A glutamine on a helix of the target, a RidA family protein from Pseudomonadota, lay where two loops of the starting nanobody met. CDR1 and CDR2 both touched it, while CDR3 reached between that helix and a neighbouring target loop. All structures and binding outcomes described here were computed, not measured.

Target sequence: MDQTLYLSGQVGLIPGTQKLIPGGIAEETRQTMDNIRQVLSAYSYELNDVVKCTVFLNDMKDFPAFNEAYKRYFQSGHLPARSTVGVSGLAMNAKVEVECFAAK

Starting binder: QVQLQESGGGLVQAGDSLRLSCTTSGSTPRLLGMGWFRQAPGEEREFGASITLTGRTYYADSVKGRFTISRDNAKNTVYLQMNSLKAEDTAVYYCAALRLRGTNLLYGTYYWGQGTQVTVSS

The predicted pose of the binder on its target:
């Protein structure tokens, strides 16, 4: 069987705390993606191993700012599959949550 | 199985600088990073600063701009450079290692050092 890592959905949590990073959707997206990178690294994976992400936005009006910050984490032509949906709320009143899985 | 040893604490005057060191031995799988917490008498232990496995740093608002965390991987040592010290910085400073449990950052486990006293007189 293939080696697949399923990550919990991540929010813009400052690692080692119970607090979201301040600064709005762009900062939360960057922190969320940095958290994904750190979890991947802890299991000896990297962002290039990510094959799909599901994005949950508390407000779909945030999509353009989310997308601009999100896409900078992946190489051109190597974006993972993605679904983005609006939801009525997220844990910790986060503006974004991203759930990914990776395969080698 | 990771063990943490702090050093560098002491008594200093307000406005002085001090550098704390934390040397690690042993290992833990899925280490996310290292950090410094502090505890003043009668208060709860509070987050000060952290550095992740990938090198990213985070600071509490109360120390941002004055404290700098860094790592020397060759020496298995994490440093906290504390500048412009204030009386309110007086505390026991604890080195911590954060281990990831599963893939959720909320479920990490801390390993703690013994602490080193920092006292800032006015």
């Amino acid at each position: 069987m293939d080696q697949t890592l399923y990550l919990s959905g991540q929010v813009g949590l400052i690692p080692g705390t119970q607090k979201l990073i301040p600064g709005g959707i762009a900062e939360e997206t960057r922190q969320t993606m940095d958290n994904i990178r750190q979890v991947l690294s802890a299991y000896s994976y990297e962002l290039n191993d990510v094959v799909k992400c599901t994005v949950f936005l508390n407000d779909m009006k945030d999509f353009p700012a989310f997308n601009e910050a999100y896409k900078r984490y992946f190489q051109s032509g190597h974006l993972p599959a993605r679904s983005t949906v609006g939801v009525s709320g997220l844990a910790m009143n986060a503006k974004v949550e991203v759930e990914c899985f990776a395969a080698k | 199985q990771v063990q943490l040893q702090e050093s560098g604490g002491g008594l200093v005057q307000a406005g002085d600088s001090l550098r704390l060191s934390c040397t690690t031995s042993g290992s833990t799988p899925r280490l996310l990073g290292m950090g410094w917490f502090r505890q003043a008498p009668g208060e709860e232990r509070e987050f000060g600063a952290s550095i992740t496995l990938t090198g990213r740093t985070y600071y509490a608002d109360s120390v941002k701009g004055r404290f700098t965390i860094s790592r020397d991987n060759a020496k298995n040592t994490v440093y906290l450079q504390m500048n412009s010290l204030k009386a309110e910085d007086t505390a026991v400073y604890y080195c911590a290692a954060l281990r990831l449990r599963g893939t959720n950052l909320l479920y990490g486990t801390y390993y703690w050092g013994q602490g080193t006293q920092v006292t800032v007189s006015s």

Numbering runs sequentially along each chain, not by an antibody scheme, which makes that target glutamine Gln38. All mutations were made in the binder.

The first mutant carried Y58W in CDR2, where Tyr58 lay against target Ile14, Pro15 and Gln31 and hydrogen-bonded to Gln31. Once Y58W was introduced, the nanobody became a weaker predicted binder. No reliable pose emerged. Tryptophan is bulkier and lacks the hydroxyl, so it probably fitted this spot less well.

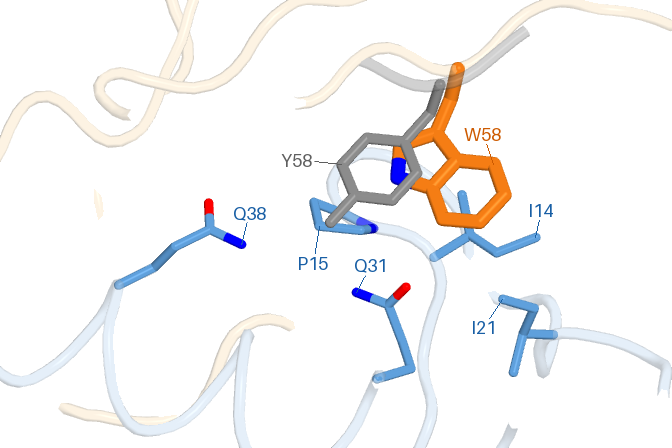
Y58W near target Ile14, Pro15 and Gln31, with the old side chain gray, the new one orange and target residues blue. Only one of the repeated predictions is pictured each time, with dashes for its possible hydrogen bonds; the discussion ignores those that don't recur across predictions.

T103I and L106I altered CDR3. Thr103 touched target Leu7, Val39 and Tyr43 and hydrogen-bonded with Ser8 and Gln10; Leu106 touched target Leu13. Relative to the starting design, predicted binding deteriorated. The mutant could not be placed with confidence. Losing the threonine hydroxyl was a plausible cause, but neither mutation was isolated.

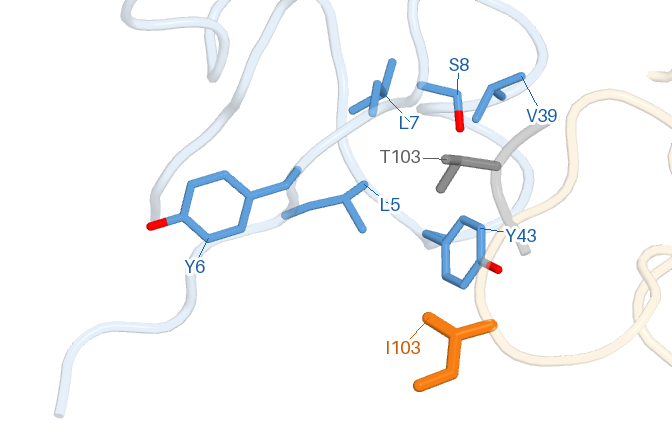
T103I, laid onto the earlier design's pose, near target Leu7, Ser8 and Tyr43.

L53I changed a CDR2 leucine that only grazed target Ser41. This mutant was predicted to bind far more strongly than the starting design and became the best design so far. Ile53 rested against target Gln38 and Ser41, and binder Thr54 gained contact with Gln38. Branching closer to the backbone probably seated the loop more snugly on the helix.

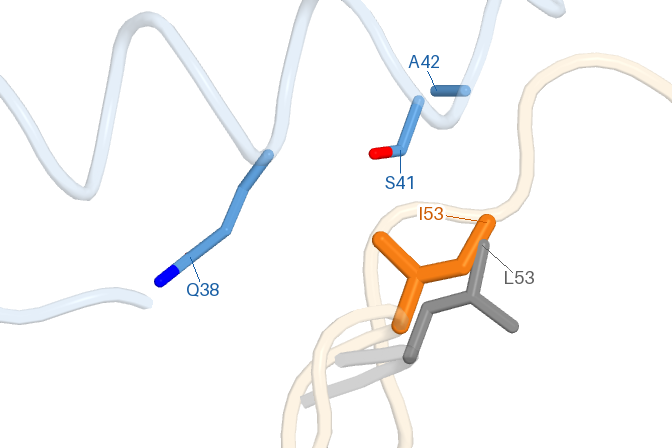
L53I beside target Gln38, Ser41 and Ala42.

With Ile53 carried forward, L106G removed the CDR3 side chain that touched target Leu13. The mutation destabilized the modelled complex. The Gly106 backbone hydrogen-bonded to target Gln18, and CDR3 gained other contacts, but binder Ile53 and Thr103 lost packing on the helix, and Ser50 lost its bond to target Pro15. A flexible glycine may have let the interface shift.

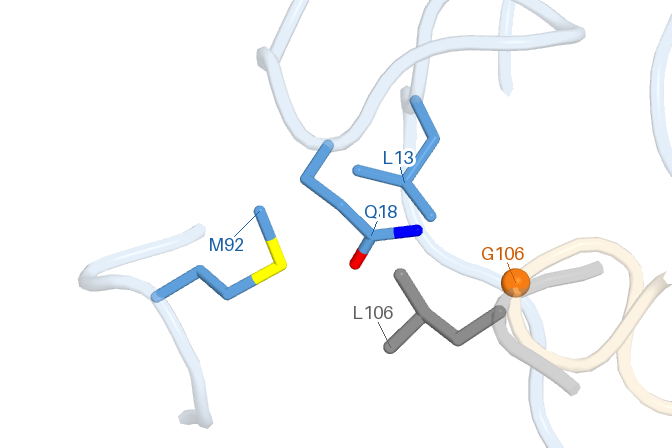
L106G near target Leu13, Gln18 and Met92.

L105F enlarged a CDR3 leucine lying against target Leu13, Asn35 and Val39. With it, the nanobody became a far weaker binder in the prediction. Phe105 kept those partners and added target Pro15, while binder Tyr58 lost a hydrogen bond to target Gln38. The ring may have disturbed that glutamine without offering it a polar partner.

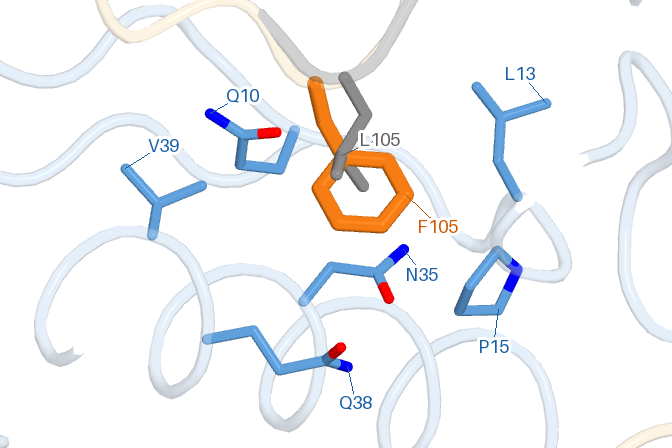
L105F among target Leu13, Pro15, Asn35 and Val39.

L31W replaced a CDR1 leucine that just brushed target Ala42. Relative to the best design so far, computed binding deteriorated. Trp31 made the same marginal contact, so the interface offered no explanation.

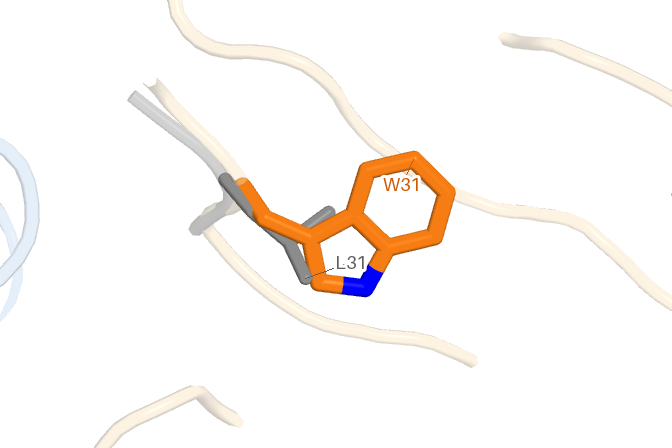
L31W, with no target residue close enough to be drawn.

L32V shortened the CDR1 side chain resting on target Gln38. The mutant was expected to bind less strongly than the best design so far. Val32 scarcely reached target Gln38 and Ala42, and binder Tyr58 lost its bond to Gln38. Valine was probably too short to pack here.

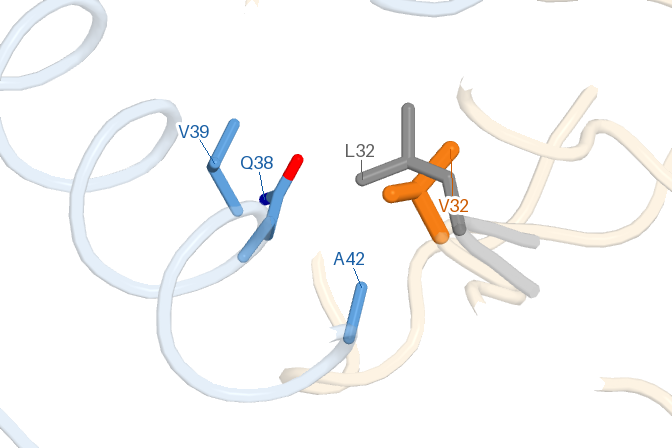
L32V near target Gln38, Val39 and Ala42.

L31M and Y58I came together. Leu31 grazed target Ala42, whereas Tyr58 covered target Ile14 and Pro15 and hydrogen-bonded to Gln31 and Gln38. The pair greatly destabilized the predicted complex, leaving no dependable pose. Isoleucine offers neither a flat ring nor a hydroxyl, a likely cost, although Met31 may have contributed.

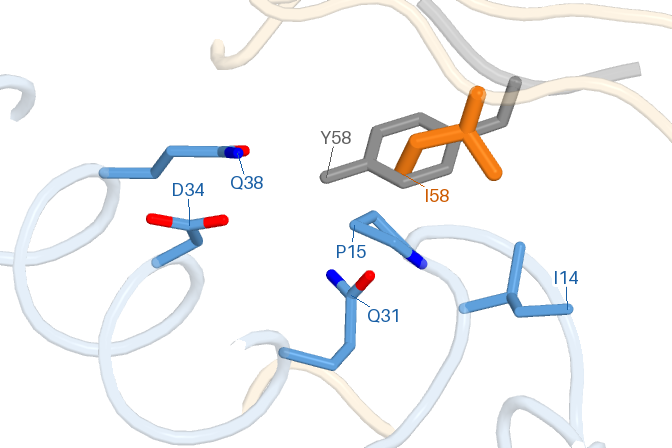
Y58I near target Ile14, Pro15, Gln31 and Gln38.

L100I and L106I reshaped two CDR3 leucines, which touched target Val39 and Leu13 respectively. Once both were introduced, the nanobody became a weaker predicted binder. Ile100 met target Val39 and Tyr43, but Ile106 only skimmed target Leu13, Gln18 and Met92. Looser packing at position 106 may have outweighed the gain, since equally greasy side chains can differ in reach.

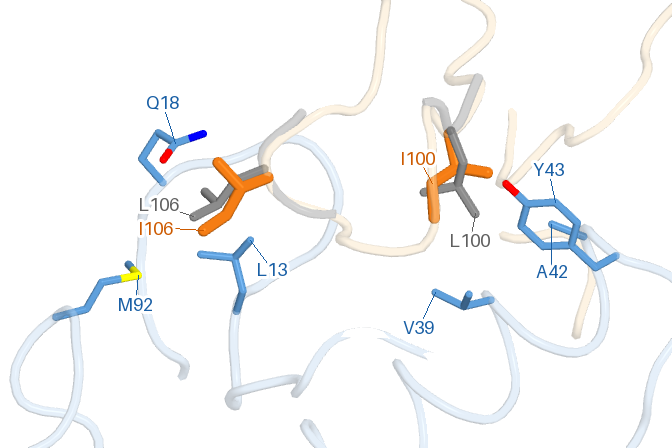
L100I and L106I with target Leu13, Val39 and Tyr43.

T54I and N104S changed CDR2 Thr54, which lay on target Arg37 and Gln38, and CDR3 Asn104, which grazed target Ser8. Relative to the best design so far, predicted binding improved, and both were kept. Ile54 retained the same partners, and Ser104 lightly touched target Ser8 and Gln10. Isoleucine may suit the nonpolar stems of arginine and glutamine, but the credit could not be divided.

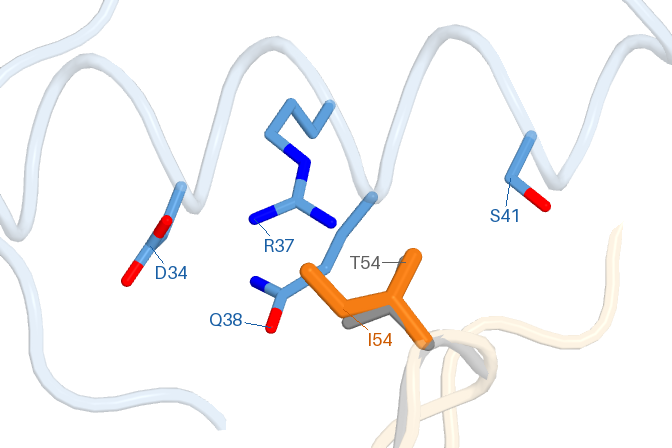
T54I beside target Arg37 and Gln38.

I54Q and Y58M replaced the isoleucine on target Arg37 and Gln38 and the tyrosine on target Ile14, Pro15 and Gln31. This mutant was computed to bind far less strongly than the best design so far. Its placement was uncertain. Two flexible side chains may have been poor substitutes for more rigid packing surfaces.

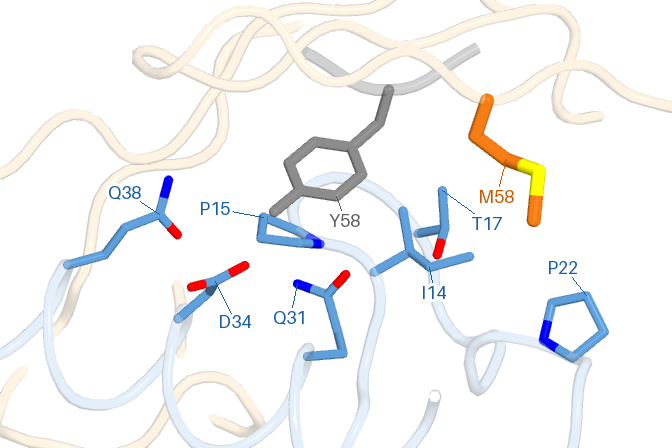
Y58M near target Ile14, Pro15 and Gln31.

Y58L changed that same tyrosine, and G102Y changed a CDR3 glycine whose backbone hydrogen-bonded to target Tyr43. Together they strongly destabilized the modelled complex. No trustworthy contacts could be read. Losing the ring and hydroxyl at position 58, crowding at position 102, or both could have been responsible.

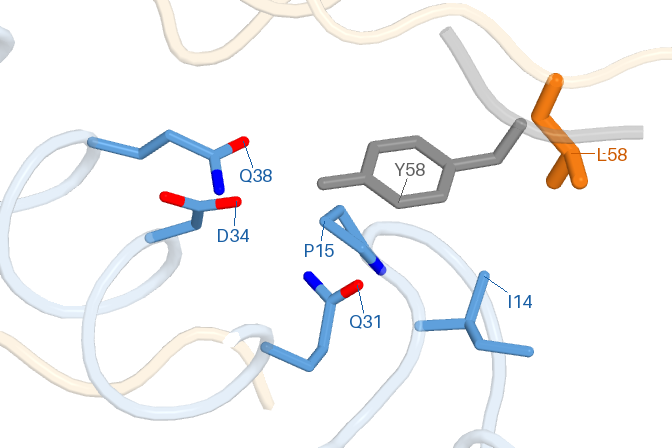
Y58L near target Ile14, Pro15 and Gln31.

R30M replaced a CDR1 arginine lying on target Tyr43, while S104N reverted the serine that brushed target Ser8 and Gln10. With these mutations, the nanobody became a weaker binder in the prediction. Met30 touched target Ala42 and Tyr43, and Asn104 touched target Ser8. Along target Pro15 to Thr17, binder Leu98 gained packing, but Phe47 lost its contacts and Ser50 its hydrogen bond. Those losses may have outweighed the gains.

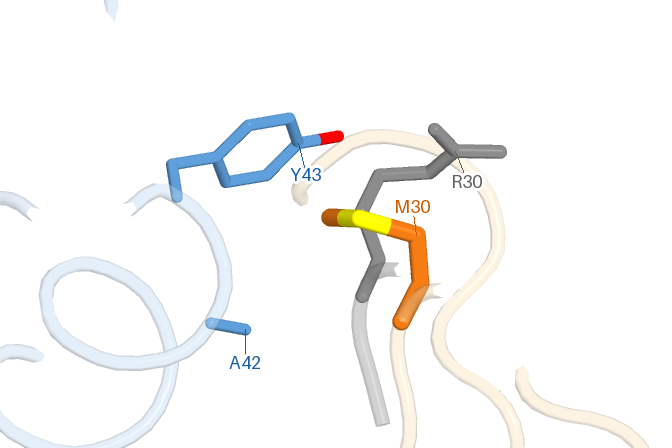
R30M beside target Ala42 and Tyr43.

R56T removed a CDR2 arginine that formed a salt bridge with target Asp34. Against the best design so far, computed binding deteriorated. Thr56 merely grazed target Gln38. Losing the charge pair with nothing in return may have mattered, or the branched threonine itself may have fitted poorly.

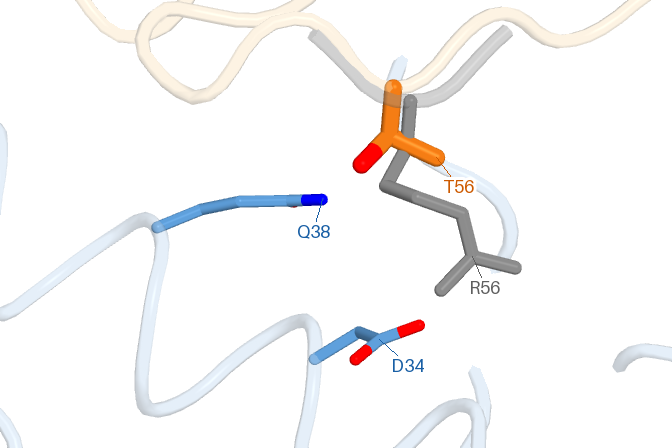
R56T near target Asp34 and Gln38.

P29F, L32I and G33F all fell in CDR1. Leu32 rested on target Gln38, while Pro29 and Gly33 had no consistent target partner. The mutant was predicted to bind more strongly than the best design so far, and all three were carried forward. Ile32 reached target Gln38 and Val39, Phe33 covered target Pro15 and Gly16, and Phe29 made no steady contact. Binder Phe37, Ile53 and Thr103 also gained contacts. An aromatic ring can lie closely over proline and glycine, which plausibly helped, though no mutation was tested alone.

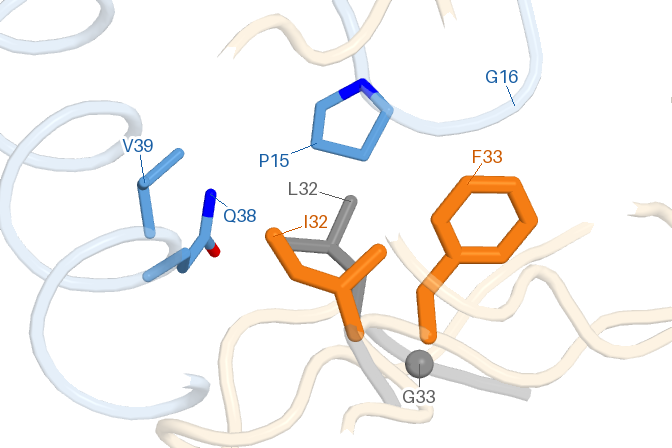
L32I and G33F with target Pro15, Gly16, Gln38 and Val39.

I54F, Y58F and T103I were combined. Ile54 lay on target Arg37 and Gln38, Tyr58 hydrogen-bonded to target Gln31, and Thr103 to target Tyr6, Ser8 and Gln10. The combination greatly destabilized the predicted complex. Phe54 added target Ser41, and Phe58 kept its packing but lost the hydrogen bond. Ile103 bonded only through its backbone, to target Ser8 and Gln10, and no longer touched Val39. Removing two hydroxyls probably left polar target groups unsatisfied, although the bulk of Phe54 could also have hurt.

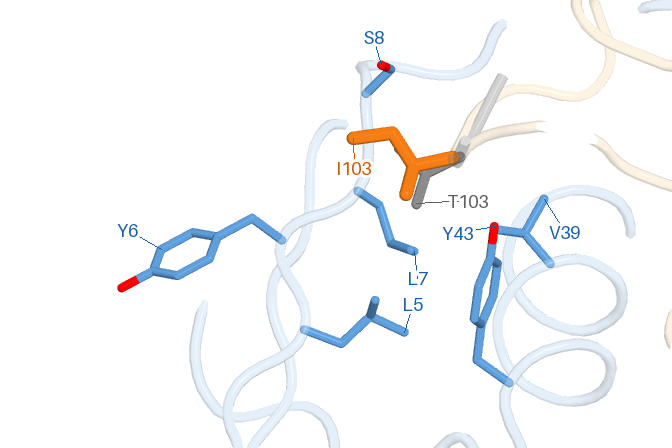
T103I among target Tyr6, Leu7, Ser8 and Tyr43.

I32R, T52I and T103P altered one residue in each CDR. Ile32 touched target Gln38 and Val39, Thr52 touched target Pro15 and hydrogen-bonded to Gln38, and Thr103 held the bonds just described. Once these were introduced, the nanobody became a far weaker predicted binder, with no convincing pose. A charge at a packing position, lost hydroxyls and proline's missing backbone NH were all possible causes.

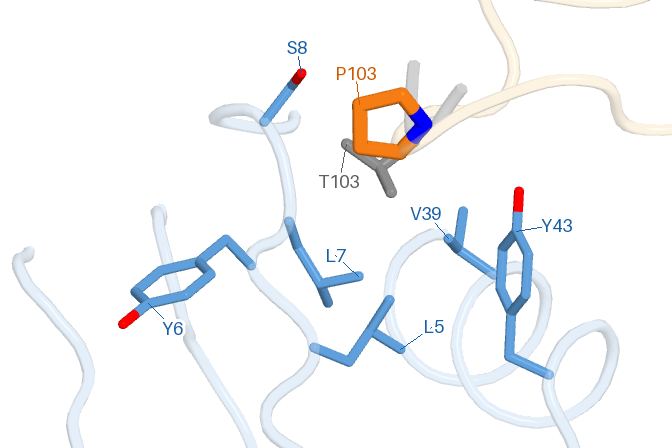
T103P near target Tyr6, Leu7, Ser8 and Tyr43.

L105Y replaced the CDR3 leucine that now rested on target Asn35. Relative to the best design so far, predicted binding persisted essentially unchanged, and leucine was retained. Tyr105 touched target Pro15 and Asn35 and hydrogen-bonded to Gln38, while binder Leu106 lost target Leu13. The hydroxyl may have repaid the cost of a ring, which would fit the poorer result with phenylalanine, though that came in an earlier background.

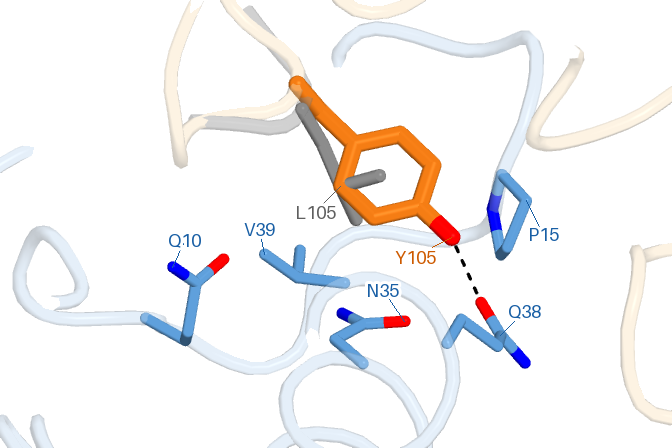
L105Y among target Pro15, Asn35 and Gln38.

R56S was paired with L98Y. Arg56 bridged to target Asp34 but also sat near the like charge of target Arg37; Leu98 in CDR3 had no steady contact. The mutant was expected to bind more strongly than the best design so far, and both mutations were kept. Ser56 only brushed target Asp34 and Gln38, Tyr98 found no regular partner, and binder Thr103 lost target Val39. The contacts did not readily explain the gain. Relief of charge repulsion was possible, but threonine had removed that charge too, so serine's smaller size or an effect of Tyr98 within the binder may have made the difference.

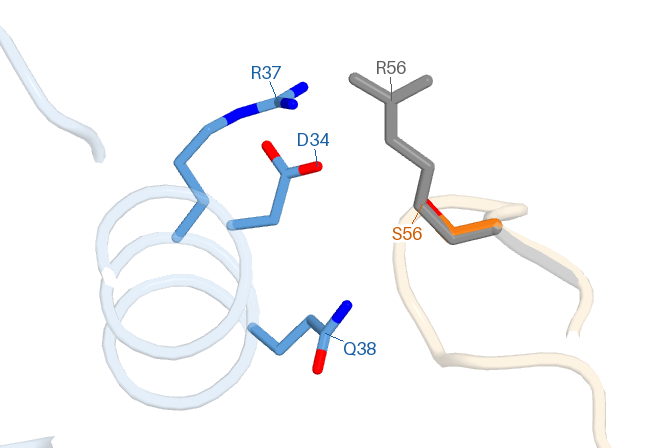
R56S near target Asp34, Arg37 and Gln38.

That mutant was the best overall, carrying P29F, L32I, G33F, L53I, T54I, R56S, L98Y and N104S. It was predicted to bind far better than the starting design, and its interface was modelled with confidence.

Final binder: QVQLQESGGGLVQAGDSLRLSCTTSGSTFRLIFMGWFRQAPGEEREFGASITIIGSTYYADSVKGRFTISRDNAKNTVYLQMNSLKAEDTAVYYCAAYRLRGTSLLYGTYYWGQGTQVTVSS

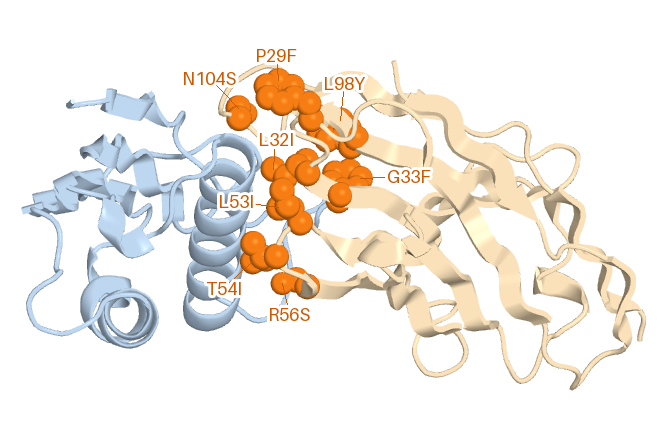
The whole final complex, with the target pale blue, the binder pale orange and side chains that differ from the start as orange spheres.

Along the target helix around Gln38, the predictions favored branched nonpolar side chains with enough reach: isoleucine at binder position 53, the only gain isolated, and at 32 and 54 within combinations. Binder Arg30, Leu100 and Leu105 covered more of that helix. On the neighbouring target loop, the favored design placed binder Phe33 over Pro15 and Gly16, and Leu106 against Leu13.

The predictions also favored keeping hydroxyls amid this packing: binder Tyr58 for target Gln31 and, on evidence from combined mutations only, Thr103 for target Ser8 and Thr52 for target Gln38. The salt bridge from binder position 56 was dispensable when serine came with Tyr98, but not with threonine alone. The changes to avoid, as modelled, were replacing Tyr58, shortening positions 32 or 106, and placing phenylalanine at 105 or tryptophan at 31.